# Mutating a nanobody against a helical backbone metal receptor

The target was a helical backbone metal receptor from Enterobacterales.

Target sequence, possibly a single domain of the protein: MKSFLNIAPHRSIWLAFSFLLYGFLYSFLYGFSAPLYAAASRVISLAPSTTELAYAAGLGDQLIAVSAYSDYPEAAKNLEQVADWQGINVERIIALKPDLILAWRGGNPQRPLEQLAALGIPIFYSDVKKVEDVAAELERLADYSPSPD

Starting nanobody, numbered sequentially along the chain: QVQLVESGGGLVQAGDSLRVSCAGSGFFLFFFPLGWFRQAPGKEREFVASIIGRSYTKYADSVRGRFTISRDNAESMMYLQMNSLKPEDTAVYYCAAGSGWPKKVGDPEDYDYWGQGTQVTVSS

The two are predicted to dock like this:
Amino acid sequence: MKSFLNIAPHRSIWLAFSFLLYGFLYSFLYGFSAPLYAAASRVISLAPSTTELAYAAGLGDQLIAVSAYSDYPEAAKNLEQVADWQGINVERIIALKPDLILAWRGGNPQRPLEQLAALGIPIFYSDVKKVEDVAAELERLADYSPSPD
Amino acid sequence: QVQLVESGGGLVQAGDSLRVSCAGSGFFLFFFPLGWFRQAPGKEREFVASIIGRSYTKYADSVRGRFTISRDNAESMMYLQMNSLKPEDTAVYYCAAGSGWPKKVGDPEDYDYWGQGTQVTVSS
Repeated sequence: MKSFLNIAPHRSIWLAFSFLLYGFLYSFLYGFSAPLYAAASRVISLAPSTTELAYAAGLGDQLIAVSAYSDYPEAAKNLEQVADWQGINVERIIALKPDLILAWRGGNPQRPLEQLAALGIPIFYSDVKKVEDVAAELERLADYSPSPD
Repeated sequence: QVQLVESGGGLVQAGDSLRVSCAGSGFFLFFFPLGWFRQAPGKEREFVASIIGRSYTKYADSVRGRFTISRDNAESMMYLQMNSLKPEDTAVYYCAAGSGWPKKVGDPEDYDYWGQGTQVTVSS
């Protein structure tokens, strides 16, 4: 009776657990990176500070327009300018069809930003006062990047 | 908690150079438009220089070509390098930071944070 029951069903169970574990890990990795965040593809930055943040967060390739004085990194100098100290060019911004706007909370005029928000354009408000704020905003902005740097 | 602190003022002779510095305490200067103003005894505070971003600079006509504004964002510092100093450059020099875009370059009402000032005296 002893020798005929020495089948090793544990190996089959082990292989099944391995496949389930790989399937769980695979779903966790892909599910974790995709559905919570809509990657931005047409980003407009309304201040020099938000331009630098965008590049640091890996959104540099998605920038289609920036503010005046966006002089860092060097690549930002070649982008169309849609904001300066006189205001925000709302008509041009709408025509560019952005899917994300980066605004400087204390520096950009509030009424044009409210107008853009009312059209359903997502606005990221930057309000950096301390060095700790920079890291927190970079993490939030990186969630919009299609390729995390 | 938020402070700007000037340093580097002093007594110099006409033709000398001097660098004044501005340190940000309690906040990170990287994101702020910055400026230097000065006030001679009995006169109104006047614009000297401003910097927006890393390199967009403006100067008062009286100092253009002699003064250079710069910033070091990593150190949270702003500088004013003053060359070829003249007796008429004698003043208290103030650093200033704006929480928004200046509506007019050189308007002190566009700046929300000010230092206590550093005295620069240029003797003939």

All structures and binding outcomes here were predicted by computer, and none was measured in an assay.

1. The first variant combined F27Y in the nanobody's CDR1 with I52S in CDR2, and it underperformed the starting design in silico. One mutation added a hydroxyl to an aromatic ring, and the other replaced a branched hydrophobic side chain with a small polar one. Neither design could be placed reliably on the target, so no contacts explained the difference. The starting design remained the reference.

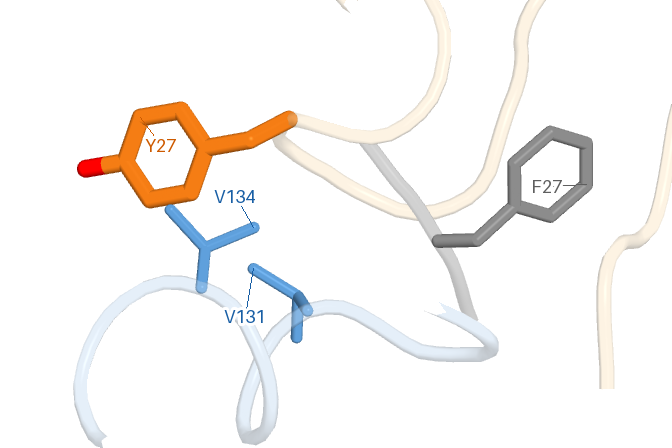
F27Y near target V131 and V134, with the old binder laid onto the new pose, the old side chain in gray, the new one in orange and target residues in blue. Dashes in these pictures mark polar contacts in a single prediction; the text goes by what most predictions agree on, which may be fewer bonds.

2. Y56K, in CDR2, also underperformed the reference. It exchanged a flat aromatic ring for a flexible, positively charged chain, but the binding mode was uncertain both before and after, so the cause was unclear.

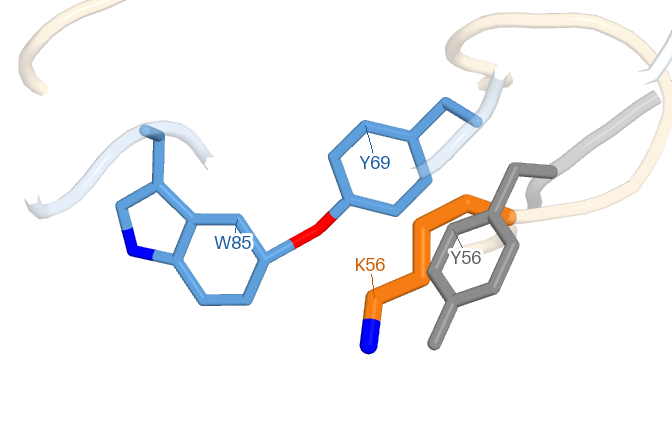
Y56K with target Y69 and W85.

3. With W101A in CDR3, the nanobody underperformed in silico. Cutting the indole back to a methyl group may have removed useful hydrophobic surface, although there was still no dependable model of the complex to check that against.

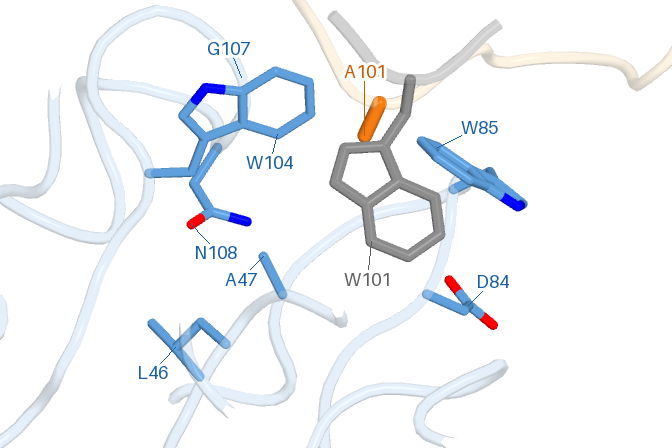
W101A among target residues including L46, D84, W85 and W104.

4. G53S in CDR2 together with W101F outperformed the starting design by a wide margin, and this variant became the reference. A well-defined complex now emerged. The binder's S53 formed hydrogen bonds with target D71 and the backbone of target Y69, while F101 settled among target P48, S67, A68, Y69, D84, W85 and W104. Serine offered a hydroxyl that glycine lacked, and a phenyl ring plausibly fitted this partly aromatic pocket better than the larger indole. Because the mutations arrived together, neither could be credited alone.

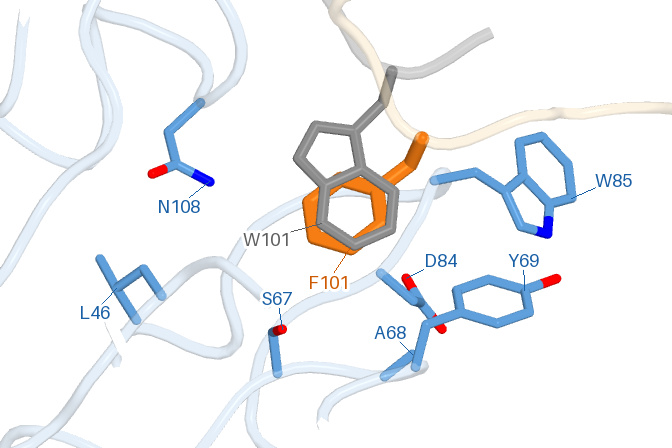
W101F with target residues including S67, Y69, D84 and W85.

5. G100P, in CDR3, underperformed the new reference. Glycine had only grazed target W104, whereas proline lay against both W104 and G107. Elsewhere, binder F28 gained a contact with target V131, but binder F101 lost its contact with target Y69. Proline restricts backbone geometry, so it may have shifted the neighboring phenyl ring at a cost that the extra packing did not repay.

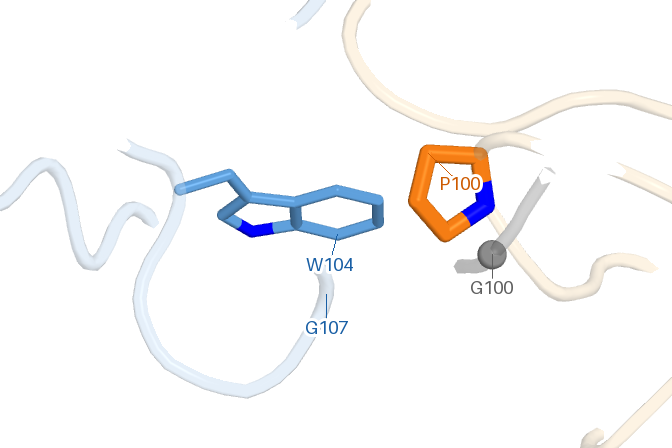
G100P beside target W104 and G107.

6. The CDR2 mutation K58N outperformed the reference in silico and was carried forward. Neither lysine nor asparagine made a persistent contact with the target, although binder S53 picked up packing against target P48. The benefit was presumably indirect, perhaps through loop shape or the removal of a positive charge.

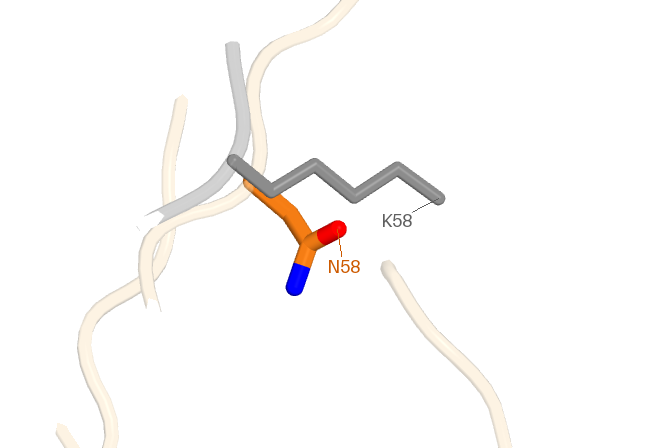
K58N, with no target residue close enough to be drawn.

7. A variant carrying G26S, F28Y and Y56V underperformed. Binder G26 had hardly reached target K129, while S26 hydrogen-bonded to its backbone and rested against target K130. However, binder F28 had touched target V128 and V134 and shared a main-chain hydrogen bond with K129, and Y28 kept only the V134 contact. In CDR2, Y56 had spanned target Y69 and D71, whereas the shorter valine reached only Y69. Those losses probably outweighed the gain at position 26.

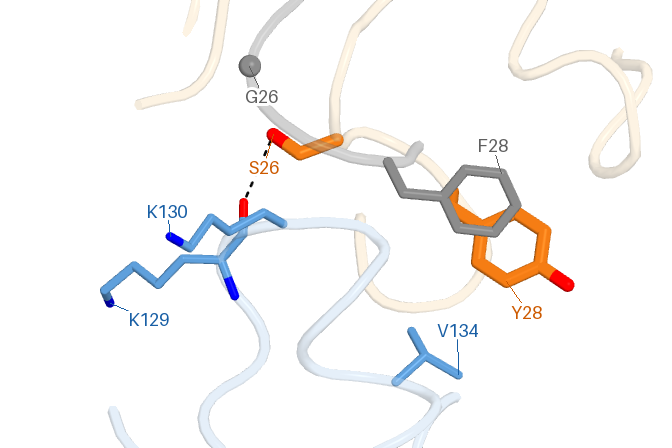
F28Y and G26S near target K129, K130 and V134, with the old binder laid onto the new pose.

8. I52L, Y56T and F101Y together underperformed the reference by a large margin. In the reference, all three binder positions touched target Y69, with Y56 also reaching D71 and F101 also meeting P48, S67, D84 and W85. The variant had no reliable placement. Reshaping several side chains around the same target tyrosine may have spoiled the fit, but no single mutation could be blamed.

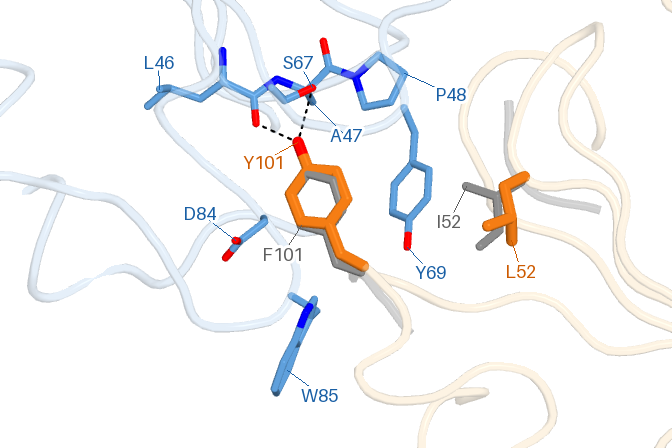
F101Y and I52L with target residues including P48, S67, Y69 and W85.

9. Combining F32V, S53K and S55F gave a variant that heavily underperformed, with no trustworthy model of the complex. Binder F32 had made no lasting target contact, but S53 and S55 had both hydrogen-bonded to target D71, and S53 also to the backbone of target Y69. Lysine near an aspartate can look attractive on charge alone, yet these close polar contacts probably left little room for either a long chain or a phenyl ring.

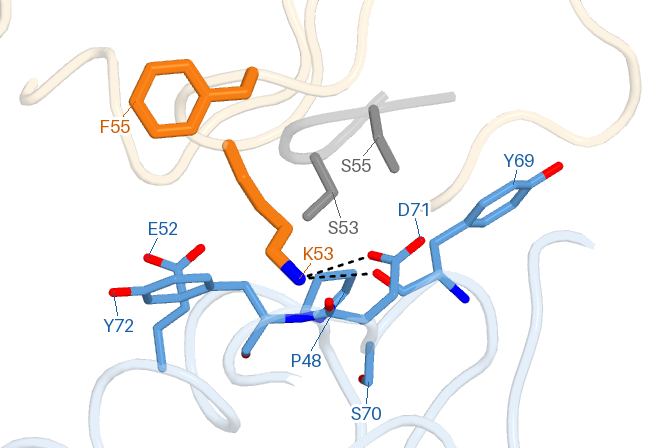
S53K and S55F with target residues including E52, Y69, D71 and Y72.

10. The adjacent CDR1 mutations F30L, F31N and F32Y outperformed the reference in silico, and all three were kept. Binder L30 retained the phenylalanine's contacts with target S49 and E52 and added P48. Where F31 had simply leaned on target S49, N31 hydrogen-bonded to its side chain and backbone and also touched target W104. Binder Y32 reached W104 too, which F32 had not. Nearby, binder L29 gained W104 and F27 gained target V128 and V131, while F28 lost target V134. Breaking up the run of phenylalanines seemed to let the loop match both the polar serine and the aromatic tryptophan.

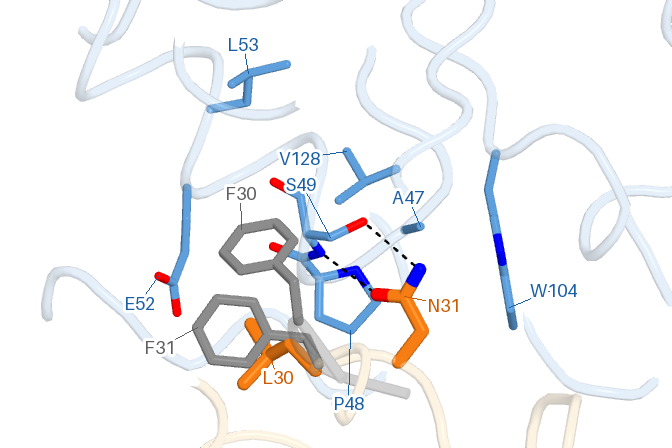
F31N and F30L with target residues including P48, S49, E52 and W104.

11. S55N, Y56K and F101H greatly underperformed the updated reference, and the binding mode became uncertain. Binder S55 had hydrogen-bonded to target D71, Y56 had covered target Y69 and D71, and F101 had filled the pocket beside target W85 and W104. The smaller, more polar histidine may have suited that pocket poorly, though the CDR2 changes could have mattered as much. Y56K had already underperformed alone in the starting background.

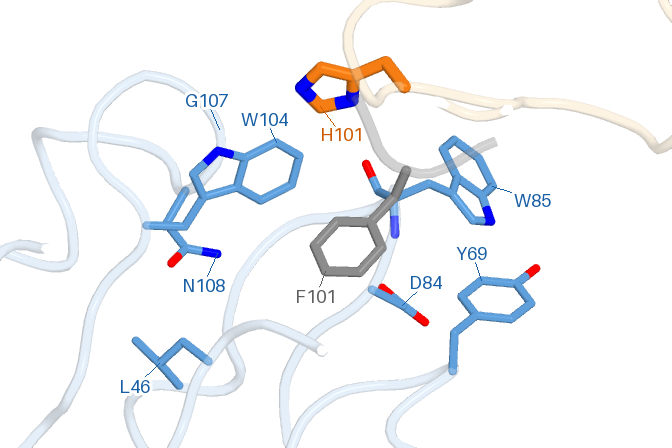
F101H with target residues including Y69, D84, W85 and W104, the variant laid onto the earlier design's pose.

12. Pairing N31G with S53R led to severe underperformance in silico and left no dependable complex. Glycine lacked the amide with which binder N31 had engaged target S49, and arginine put a long, charged chain where S53 had bonded to target Y69 and D71. The variant probably disturbed two polar anchors at once.

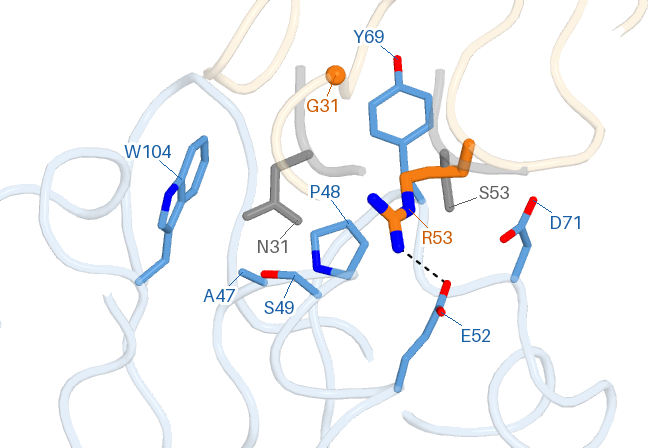
S53R and N31G with target residues including S49, Y69, D71 and W104.

13. The variant with Y32P, I52Y and F101Y underperformed by a wide margin. Binder P32 only brushed target W104, where Y32 had rested, while Y52 preserved the isoleucine's contact with target Y69. Y101 gained a hydrogen bond to the backbone of target L46 and a contact with A83, but lost the phenylalanine's contacts with P48, Y69 and W104. CDR1 also changed partners: L30 gained target V128 and N31 bonded to target E52, while F27, L29 and L30 lost target V131, W104 and P48, respectively. The new hydrogen bonds apparently did not make up for the lost packing.

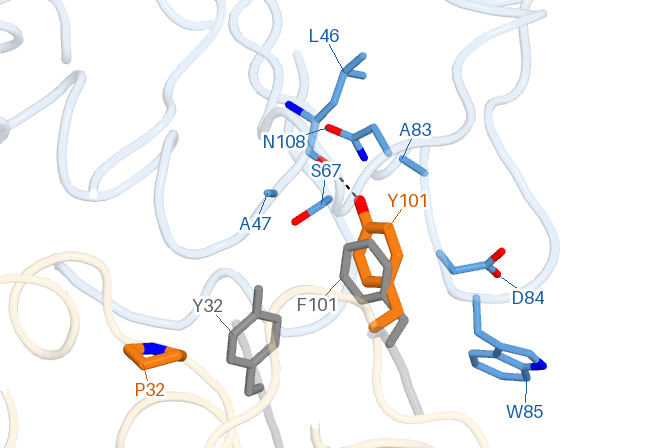
F101Y and Y32P with target residues including L46, A83, D84 and W85.

14. L29F and N31F in CDR1, along with D112E in CDR3, strongly underperformed the reference. Binder F29 lost the leucine's contact with target W104. F31 lay against target S49, L53 and V128, but gave up the asparagine's hydrogen bonds to S49 and its contact with W104. Position 112 had no stable target partner in either form. Binder F28 gained target V131, V134 and a main-chain bond to K129, while F27 lost target V128 and V131 and L30 lost target P48. The added rings may have pushed CDR1 into a less favorable arrangement, away from W104.

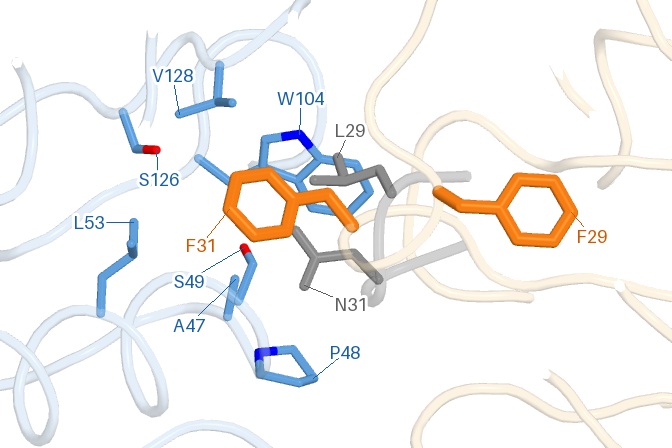
N31F and L29F with target residues including S49, L53, W104 and V128.

15. L30F, Y32F and S53G, each a return to the starting residue, underperformed greatly in silico. Binder F30 kept target S49 and E52 but traded P48 for L53, and F32 still met target W104. G53 made only glancing contact with target Y69 and D71, without the serine's hydrogen bonds. Binder F28 gained target V128, K129 and V134, as F27 lost target V128 and V131 and L29 lost W104. The missing hydroxyl at position 53 was a plausible cause, but its effect could not be separated from the CDR1 changes.

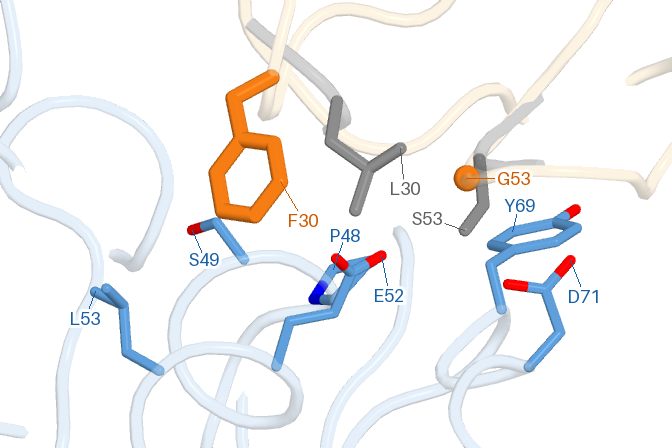
L30F and S53G with target residues including P48, S49, E52, Y69 and D71.

The best design overall was variant 10, which carried F30L, F31N, F32Y, G53S, K58N and W101F. It far outperformed the starting nanobody in silico, and its interface was predicted with confidence.

Final sequence: QVQLVESGGGLVQAGDSLRVSCAGSGFFLLNYPLGWFRQAPGKEREFVASIISRSYTNYADSVRGRFTISRDNAESMMYLQMNSLKPEDTAVYYCAAGSGFPKKVGDPEDYDYWGQGTQVTVSS

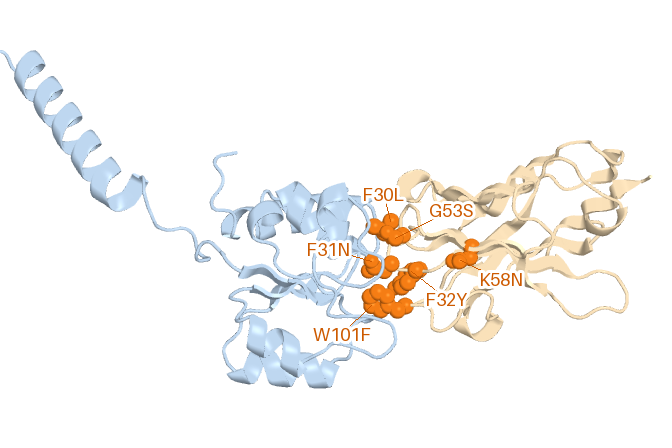
The whole final complex, with the target in pale blue, the binder in pale orange and side chains that differ from the start as orange spheres.

For this target, the predictions favored hydrophobic packing combined with short hydrogen-bonding side chains. In CDR3, that meant phenylalanine at position 101, in the pocket lined by target P48, Y69, W85 and W104, with binder P102 against Y69 and K103 against W85. In CDR2, it meant serines at 53 and 55 bonding to target D71, I52 and Y56 against target Y69, and R54 in a salt bridge with target E52, although R54 was never varied. Asparagine was preferred to lysine at 58, outside the direct contacts. In CDR1, the favored arrangement put F27 on target V128, K130 and V131, leucine at 30 beside target P48, asparagine at 31 bonding to target S49, and L29 and Y32 against target W104.

The predictions disfavored proline at binder position 100 and, in the starting background, lysine at 56 or alanine at 101. They also went against variants with glycine or a long basic residue at 53, larger residues at 55, glycine or phenylalanine at 31, and tyrosine or histidine at 101, though those mutations were only tried alongside others.